Side-chain swaps in an antibody against a Bacillales HMA domain-containing protein

The target is an HMA domain-containing protein from Bacillales, or possibly one domain of it: METRKVAVEGMIDQSDANKVSRALHEVWGVRHVEVNLARGEAVFSYDEHSASFIDFQQALADSGYRMNEIQ

The starting binder is an antibody Fv of 235 residues: VH: QVQLVQSGAEVKKPGASVKVSCKASGYTSTDIYINWVRQATGQGLEWMGWMILDYDVHGYAQKFQGRVTMTRNTSISTAYMELSSLRSEDTAVYYCARFGFPSSSGRDIGLAVWGQGTTVTVSS VL: QSVLTQPPSVSAAPGQKVTISCSGSSSNIGYIYTYWYQQLPGTAPKLLIYSNSNRPSGIPDRFSGSKSGTSATLGITGLQTGDEADYYCGTHKDRRKRVFVFGGGTKLTVL

Folding the sequences together gives this model.
Amino acid sequence: METRKVAVEGMIDQSDANKVSRALHEVWGVRHVEVNLARGEAVFSYDEHSASFIDFQQALADSGYRMNEIQ
Amino acid sequence: QVQLVQSGAEVKKPGASVKVSCKASGYTSTDIYINWVRQATGQGLEWMGWMILDYDVHGYAQKFQGRVTMTRNTSISTAYMELSSLRSEDTAVYYCARFGFPSSSGRDIGLAVWGQGTTVTVSS
Amino acid sequence: QSVLTQPPSVSAAPGQKVTISCSGSSSNIGYIYTYWYQQLPGTAPKLLIYSNSNRPSGIPDRFSGSKSGTSATLGITGLQTGDEADYYCGTHKDRRKRVFVFGGGTKLTVL
Repeated sequence: METRKVAVEGMIDQSDANKVSRALHEVWGVRHVEVNLARGEAVFSYDEHSASFIDFQQALADSGYRMNEIQ
Repeated sequence: QVQLVQSGAEVKKPGASVKVSCKASGYTSTDIYINWVRQATGQGLEWMGWMILDYDVHGYAQKFQGRVTMTRNTSISTAYMELSSLRSEDTAVYYCARFGFPSSSGRDIGLAVWGQGTTVTVSS
Repeated sequence: QSVLTQPPSVSAAPGQKVTISCSGSSSNIGYIYTYWYQQLPGTAPKLLIYSNSNRPSGIPDRFSGSKSGTSATLGITGLQTGDEADYYCGTHKDRRKRVFVFGGGTKLTVL
């Protein structure tokens, strides 16, 4: 189980936050997703045997958003 | 234990809509993915889409895009699947199923919990 | 046309062993977890195998799953008449889109 916190570029309103949440939820192996519009951040956890960080990064990129990892 | 209890059998005419409910009960710890699967008599399982019980986040199978709507009432832990413009080939048993994982392993366990099914008959 | 191909039927005598194949592709079975479901007549499907080879609690060890390349296999030993059912493999169609797909199903007859 991996947990990551990321900054998400391009989230301006709740419609953006909903799209980011959907994109993260679509990656197989995801367990939990929190999207914070006010902070421009997302926290997600996943099964590392099913998914990798790159899968989430690409899913957001495909939806028009860019993530940057926060330690 | 998570249980899924579905609404009763429905008989509809072609062109009508049907709305099947799926009430979840038991432990709720994280996001709950409710999937809808149907099965016509003597046929295989057909996946229709997914939804989250607590938020308006969902995805529909391409075949049903434009005809299916998945909604929820979070106060009563109930998912709904509505299929519009019904045809005779929509006659099937409709299942809700929870995609789950054991908390200790974190692994996906697939569609682990199934509702009892709702028979929908479309007849002219 | 199912993305996942299963034989339509298999049969064996009580006490024997049978295997059920599920052929997919590098983008699904070759890359993503495979699941097996048992459907007894008149009932909802029941999860039998998850994550290629794991059994949920309550599933006896005479049921086994394996995966090699782009194919998955369900093995059943010590066949019982109560094992007569339809068996479905399932997998995700895409790693980054939550799309599930079932095989066409295999009817097991215990003669």

All the structures here are computed, and every outcome is a prediction drawn from them rather than a measurement. Antibody residues carry H: for the heavy chain or L: for the light chain, while target residues have no prefix. Numbering runs sequentially along each chain and follows no antibody scheme.

The site includes a helix bearing Arg22, His25 and Glu26, a loop bearing Trp28, and a strand running from Val30 to Val33. In the starting model, H:Asp31, H:Tyr33, H:Ile52 and H:Val57 gather around His25, H:Trp50 lies against Glu26, and CDR-H3 reaches Trp28 and Arg31. CDR-L3 also meets Glu26 and Trp28, and its basic side chains form salt bridges with Glu26, Asp55 and Asp62. Each variant is made from the best design so far and compared with it.

The first swap, L:Lys97Pro, is predicted to stabilize the complex greatly. In CDR-L3, lysine forms a salt bridge with Glu26, whereas proline rests against both Glu26 and Trp28. The pose shifts: L:Tyr31 and L:Ile32 arrive at Trp28 and H:Ser105 hydrogen-bonds to Asp47, while H:Phe99 leaves Trp28, H:Val57 leaves His25 and L:Tyr33 leaves Ser50. Proline restricts the backbone and offers a compact nonpolar ring, so a better fit around the tryptophan plausibly outweighs the lost charge pair. This variant becomes the best design so far.

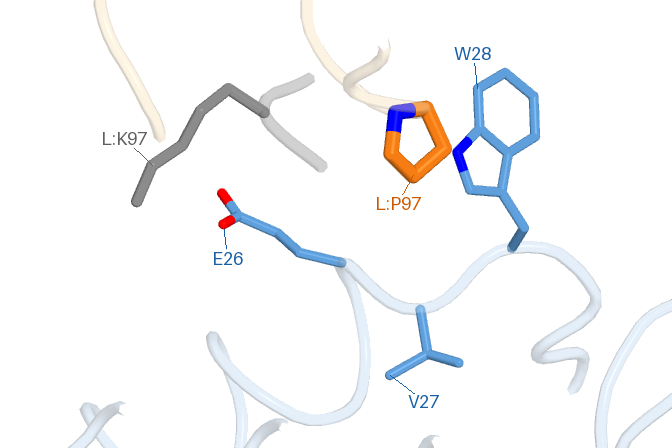
L:Lys97Pro beside Glu26, Val27 and Trp28, with the old binder laid onto the new pose, the old side chain in gray, the new one in orange and target residues in blue. Only one of the repeated predictions is pictured each time, with dashes for its possible hydrogen bonds; the description keeps to bonds found in a majority of the models.

H:Ile52Tyr, in CDR-H2, is predicted to destabilize the complex strongly. Both side chains lie against His25, but their surroundings differ. H:Thr30 loses its hydrogen bond to His32, and H:Asp31 loses its contact with His25 and its bond to the Val33 backbone, while H:Val57 gains a contact with Ser21. The larger ring may push CDR-H1 out of position. Isoleucine stays.

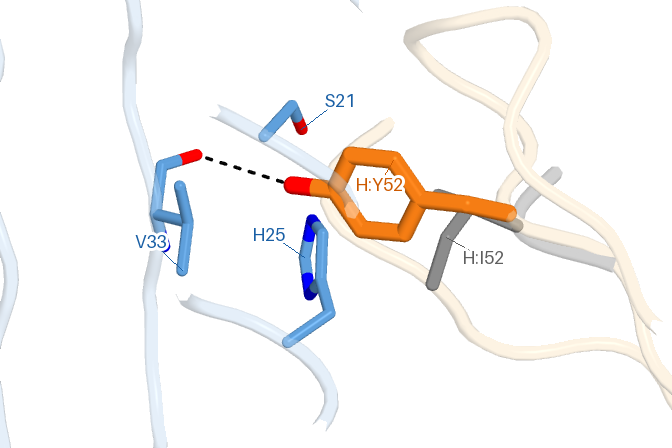
H:Ile52Tyr with Ser21, His25 and Val33 of the target.

A large destabilization is predicted for L:Pro97Phe. Proline sits against Glu26 and Trp28, but with phenylalanine the antibody cannot be placed reliably, so there are no new contacts to interpret. Since lysine and phenylalanine both fare worse than proline, its compactness or backbone constraint probably matters more than hydrophobicity alone.

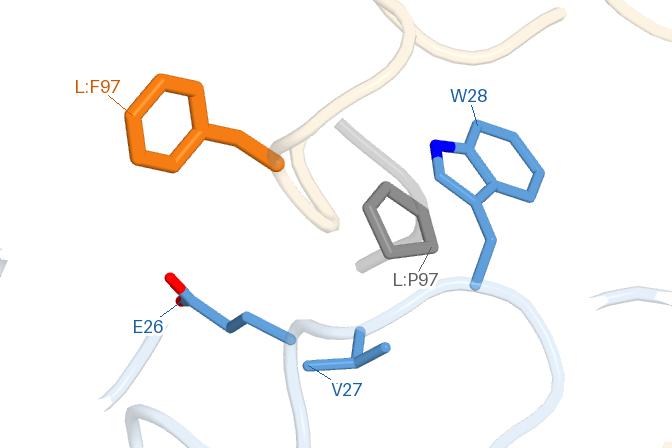
L:Pro97Phe laid onto the earlier design's pose, near Glu26, Val27 and Trp28.

Next door in CDR-L3, L:Arg98Leu is predicted to make the complex much less stable. Arginine leans on Glu26, and leucine touches both Glu26 and His25. Elsewhere, H:Asp31 gains a backbone hydrogen bond with Arg31 but leaves His25, H:Trp50 leaves Glu26, and the bond from H:Thr30 to His32 disappears. A long, positive side chain may suit the neighborhood of an acidic residue better. An extra contact at the swapped position can come with losses across the interface.

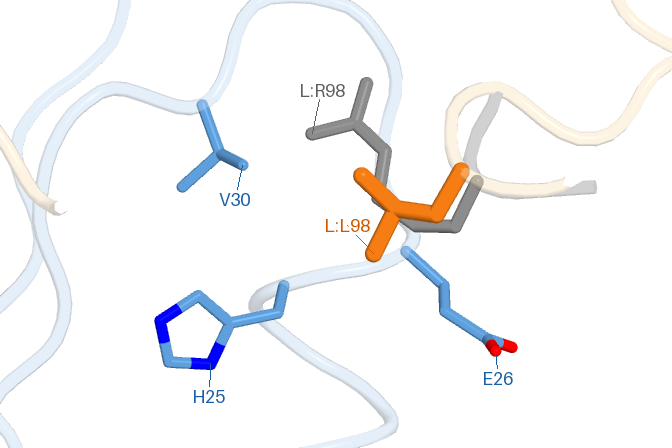
L:Arg98Leu alongside His25, Glu26 and Val30.

The H:Ile52Gln variant is predicted to destabilize the complex severely. Isoleucine supplies a nonpolar surface for His25, and the glutamine version yields no trustworthy pose. Taken with the tyrosine result, this suggests that the position prefers a compact, branched hydrocarbon to a longer side chain with a polar end.

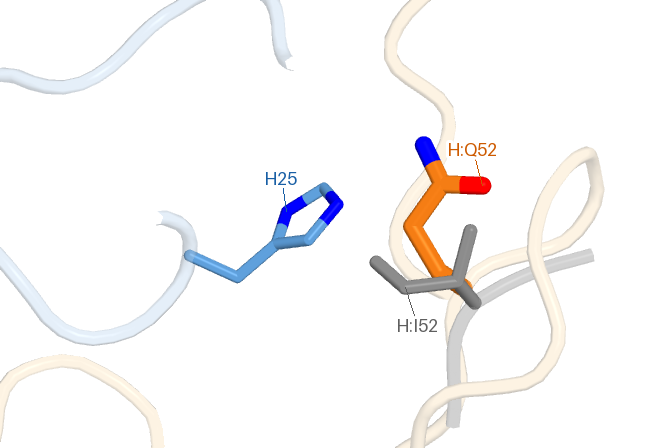
H:Ile52Gln next to the target's His25.

In CDR-H1, H:Tyr33Ile brings a large predicted loss of stability. Tyrosine both rests against His25 and hydrogen-bonds to it, while isoleucine keeps only the packing. New contacts appear, from H:Tyr55 to the Val35 backbone, H:Val57 to Asn18 and L:Arg98 to His25. However, H:Thr30, H:Trp50 and H:Ser105 let go of His32, Glu26 and Asp47, respectively. Tyrosine's ring and hydroxyl may together hold His25 in a way that suits the rest of the interface.

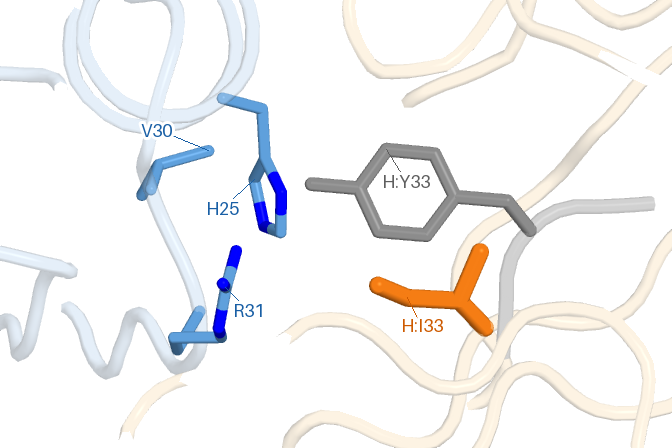
H:Tyr33Ile with His25, Val30 and Arg31.

H:Val57Asp is predicted to destabilize the complex sharply. This CDR-H2 valine lies against Arg22, so an aspartate might seem well placed for a salt bridge, yet the variant has no dependable binding arrangement. Arginine has a hydrocarbon stem as well as a charged tip, and valine may be using that nonpolar surface. A nearby opposite charge does not guarantee a useful pairing.

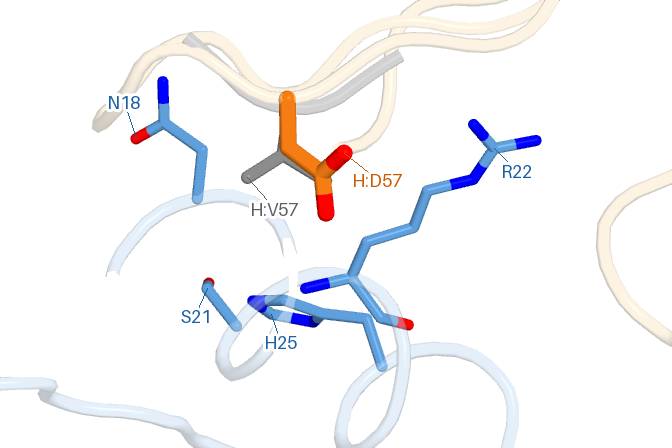
H:Val57Asp laid onto the earlier design's pose, with Asn18, Ser21, Arg22 and His25.

With L:His92Pro, in CDR-L3, the complex is predicted to be far less stable. Either residue touches Trp28, but the pose moves. H:Thr30, H:Asp31 and H:Tyr33 gain contacts with Arg31, while H:Thr30 loses His32 and the other two lose their packing against His25. Proline may reshape the loop enough to draw the heavy chain off that histidine. Its benefit at L:97 does not transfer to this part of the same loop.

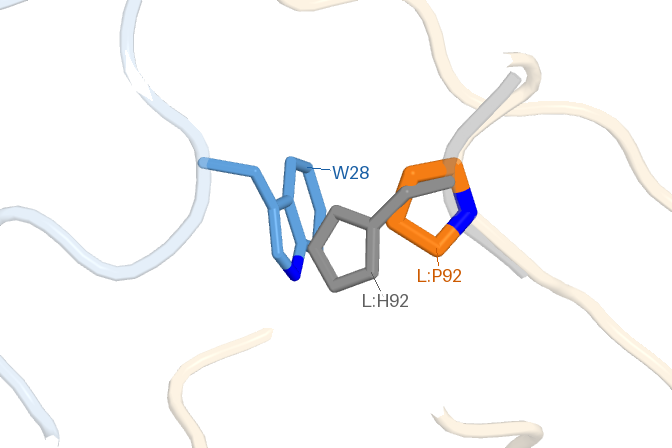
L:His92Pro beside Trp28, with the old binder laid onto the new pose.

H:His58Gln, in CDR-H2, is predicted to leave stability essentially unchanged. Histidine only grazes Arg22, and glutamine forms a hydrogen bond to it through the backbone. Such a bond needs no particular side chain, which may explain the tolerance. The swap is not carried forward.

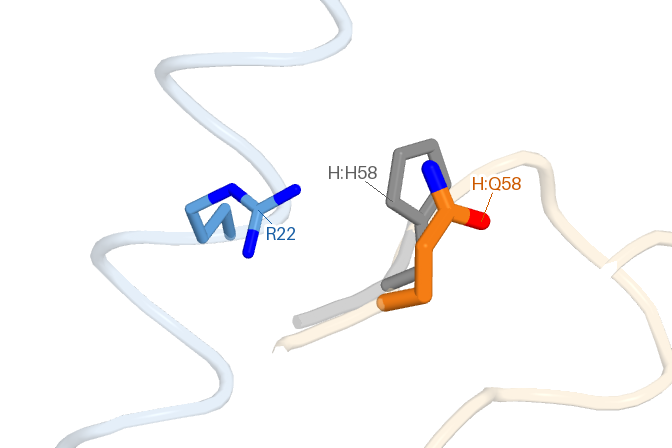
H:His58Gln next to Arg22.

H:Tyr33Asn is predicted to destabilize the complex greatly. In place of tyrosine's packing and hydrogen bond at His25, the model offers no reliable interface. Asparagine can form hydrogen bonds, but it probably lacks the reach and broad surface needed here.

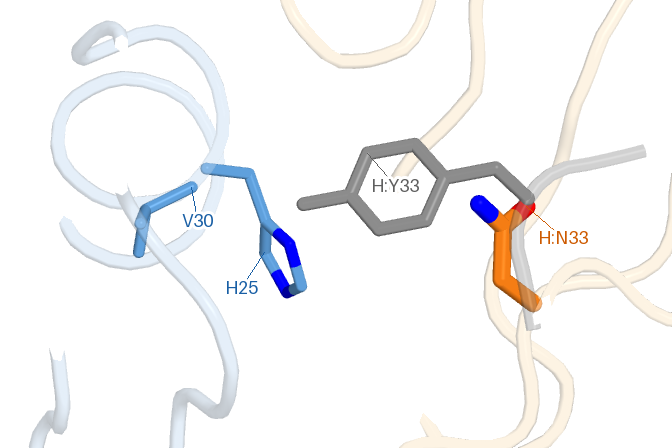
H:Tyr33Asn with His25 and Val30.

For H:Tyr33His, the prediction is also a much less stable complex. The pose is too uncertain to show whether any of tyrosine's hold on His25 survives. Histidine is aromatic and polar, but shorter. Together, the isoleucine, asparagine and histidine variants suggest a need for both a full-sized ring and a hydrogen-bonding group at tyrosine's reach.

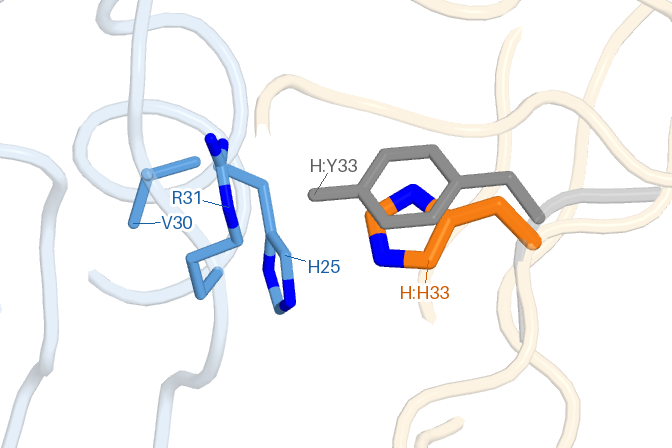
H:Tyr33His near His25, Val30 and Arg31.

The CDR-H3 swap H:Asp108Gly is predicted to destabilize the complex heavily. In the best design so far, aspartate only brushes Trp28 and Arg31, and glycine makes no lasting contact, so these contacts do not explain the size of the loss. The aspartate does pair with Arg31 in the starting model. Its charge may still help, or glycine may make the loop too flexible.

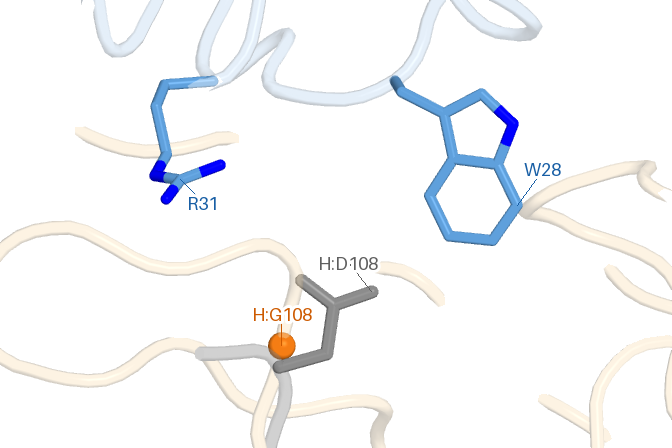
H:Asp108Gly with Trp28 and Arg31.

H:Ile52His gives a steep drop in predicted stability. Isoleucine's contact with His25 gives way to a complex that cannot be modelled with confidence. As with tyrosine, a flat ring bearing polar atoms appears to be a poor substitute for the branched aliphatic shape.

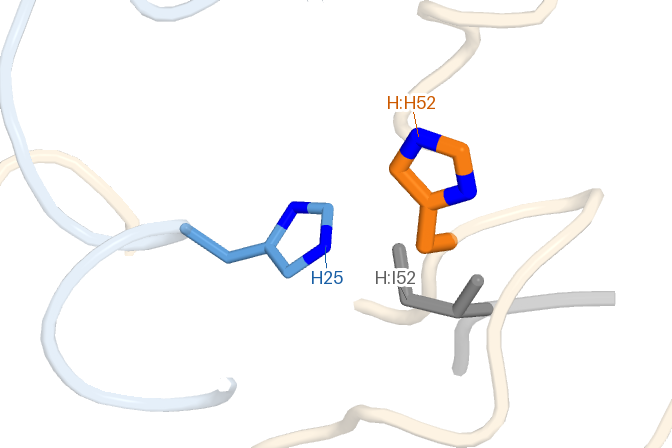
H:Ile52His beside the target's His25.

H:Trp50Tyr, in CDR-H2, is predicted to destabilize the complex by a wide margin. Tryptophan lies against Glu26, whereas tyrosine hydrogen-bonds to it. H:Thr30 and H:Asp31 pick up contacts with Arg31, but the bonds from H:Thr30 to His32 and from H:Ser105 to Asp47 are lost. The broad indole surface seems more valuable than a new hydrogen bond, which must compete with water.

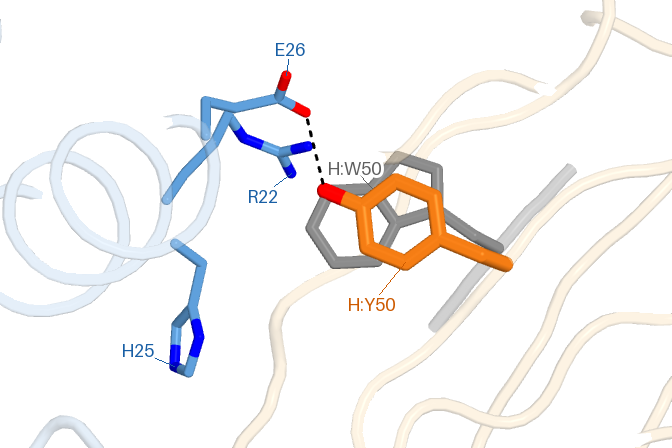
H:Trp50Tyr with Arg22, His25 and Glu26.

A major destabilization is predicted for H:Ile52Ser. No credible pose emerges to compare with isoleucine's contact at His25, and serine is probably too small and polar to provide the same surface. Tyrosine, glutamine, histidine and serine differ widely in size, but all add polarity and give up the aliphatic shape.

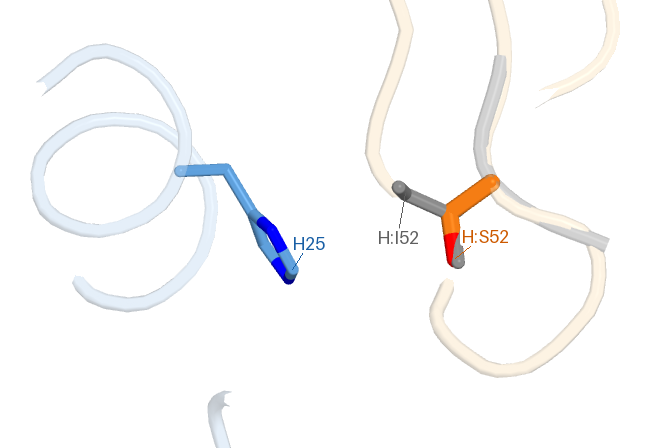
H:Ile52Ser laid onto the earlier design's pose, next to His25.

H:Tyr55Ile, in CDR-H2, is predicted to stabilize the complex. Tyrosine hydrogen-bonds to the backbone of Val33, while isoleucine makes only glancing contact with Ser21 and His25. The contacts do not account for the gain, although a smaller nonpolar side chain may be easier to accommodate beside the helix. This variant, which also carries L:Lys97Pro, becomes the best design so far.

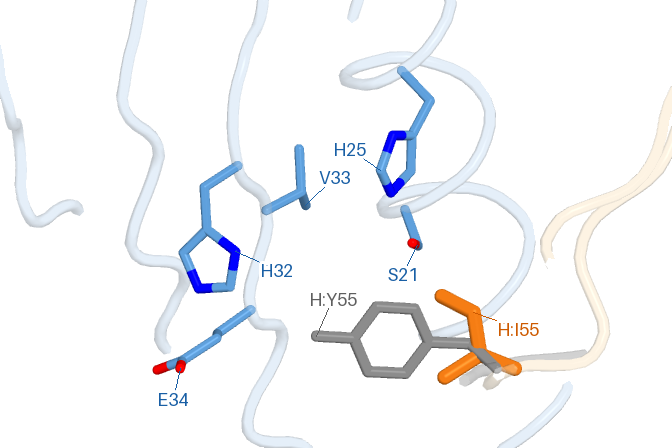
H:Tyr55Ile among Ser21, His25, His32, Val33 and Glu34.

In CDR-L3, L:Arg95Glu is predicted to destabilize the complex. The backbone hydrogen bond to Trp28 persists with either residue, but L:Tyr31 loses its contact with that tryptophan. Reversing the charge may disturb how the light-chain loops sit around Trp28, so a side chain can matter even when the direct bond comes from the backbone. Arginine is retained.

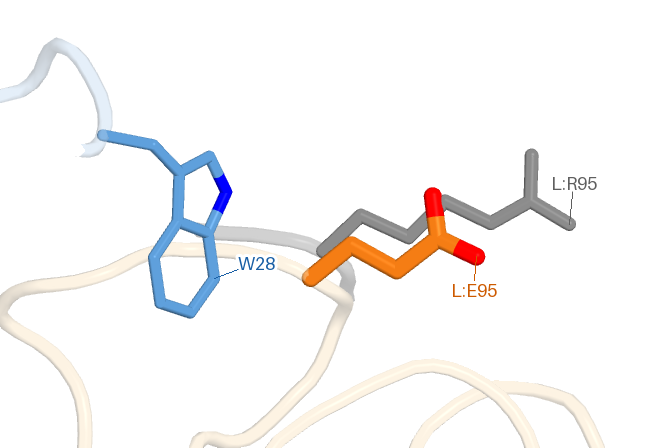
L:Arg95Glu near Trp28.

Predicted stability stays about level with L:Ile32Thr, in CDR-L1. Threonine rests against Trp28 as isoleucine does, although neighboring L:Tyr33 loses its contact there. Both side chains branch close to the backbone, which may be enough to preserve the fit. With no clear gain, the swap is not kept.

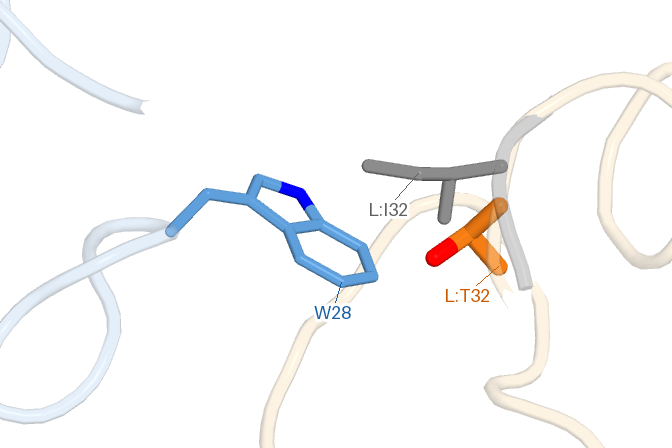
L:Ile32Thr beside Trp28.

The best design overall carries L:Lys97Pro and H:Tyr55Ile, and is predicted to form a far more stable complex than the starting antibody, with a confidently modelled interface: VH: QVQLVQSGAEVKKPGASVKVSCKASGYTSTDIYINWVRQATGQGLEWMGWMILDIDVHGYAQKFQGRVTMTRNTSISTAYMELSSLRSEDTAVYYCARFGFPSSSGRDIGLAVWGQGTTVTVSS VL: QSVLTQPPSVSAAPGQKVTISCSGSSSNIGYIYTYWYQQLPGTAPKLLIYSNSNRPSGIPDRFSGSKSGTSATLGITGLQTGDEADYYCGTHKDRRPRVFVFGGGTKLTVL

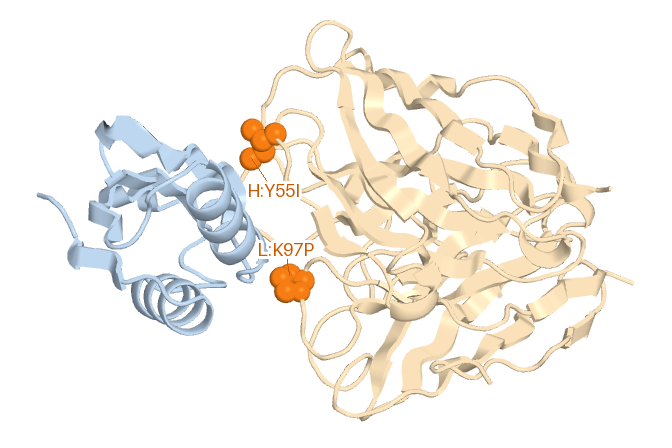
The whole final complex, with the target in pale blue, the binder in pale orange and the side chains changed by L:Lys97Pro and H:Tyr55Ile as orange spheres.

The predictions favor a binder that fits closely around His25, Glu26 and Trp28. At His25, they favor tyrosine's ring and hydroxyl at H:33 and a branched aliphatic side chain at H:52, with isoleucine preferred to tyrosine nearby at H:55. Glu26 is best served by the broad ring of H:Trp50 and the long, basic L:Arg98, and it also pairs with L:Arg96 in the final model. Around Trp28, the favored arrangement has a compact proline at L:97, together with L:His92, L:Arg95 and CDR-L1. On the flanks, the predictions prefer nonpolar H:Val57 against Arg22 and acidic H:Asp108 near Arg31.

They tolerate glutamine at H:58 and threonine at L:32. They argue against polar replacements at H:52, shorter side chains at H:33, acids at H:57 or L:95, a bulky ring at L:97, proline at L:92 and glycine at H:108. They also disfavor swaps that gain a local contact while loosening the heavy chain's hold on His25, His32 or Asp47.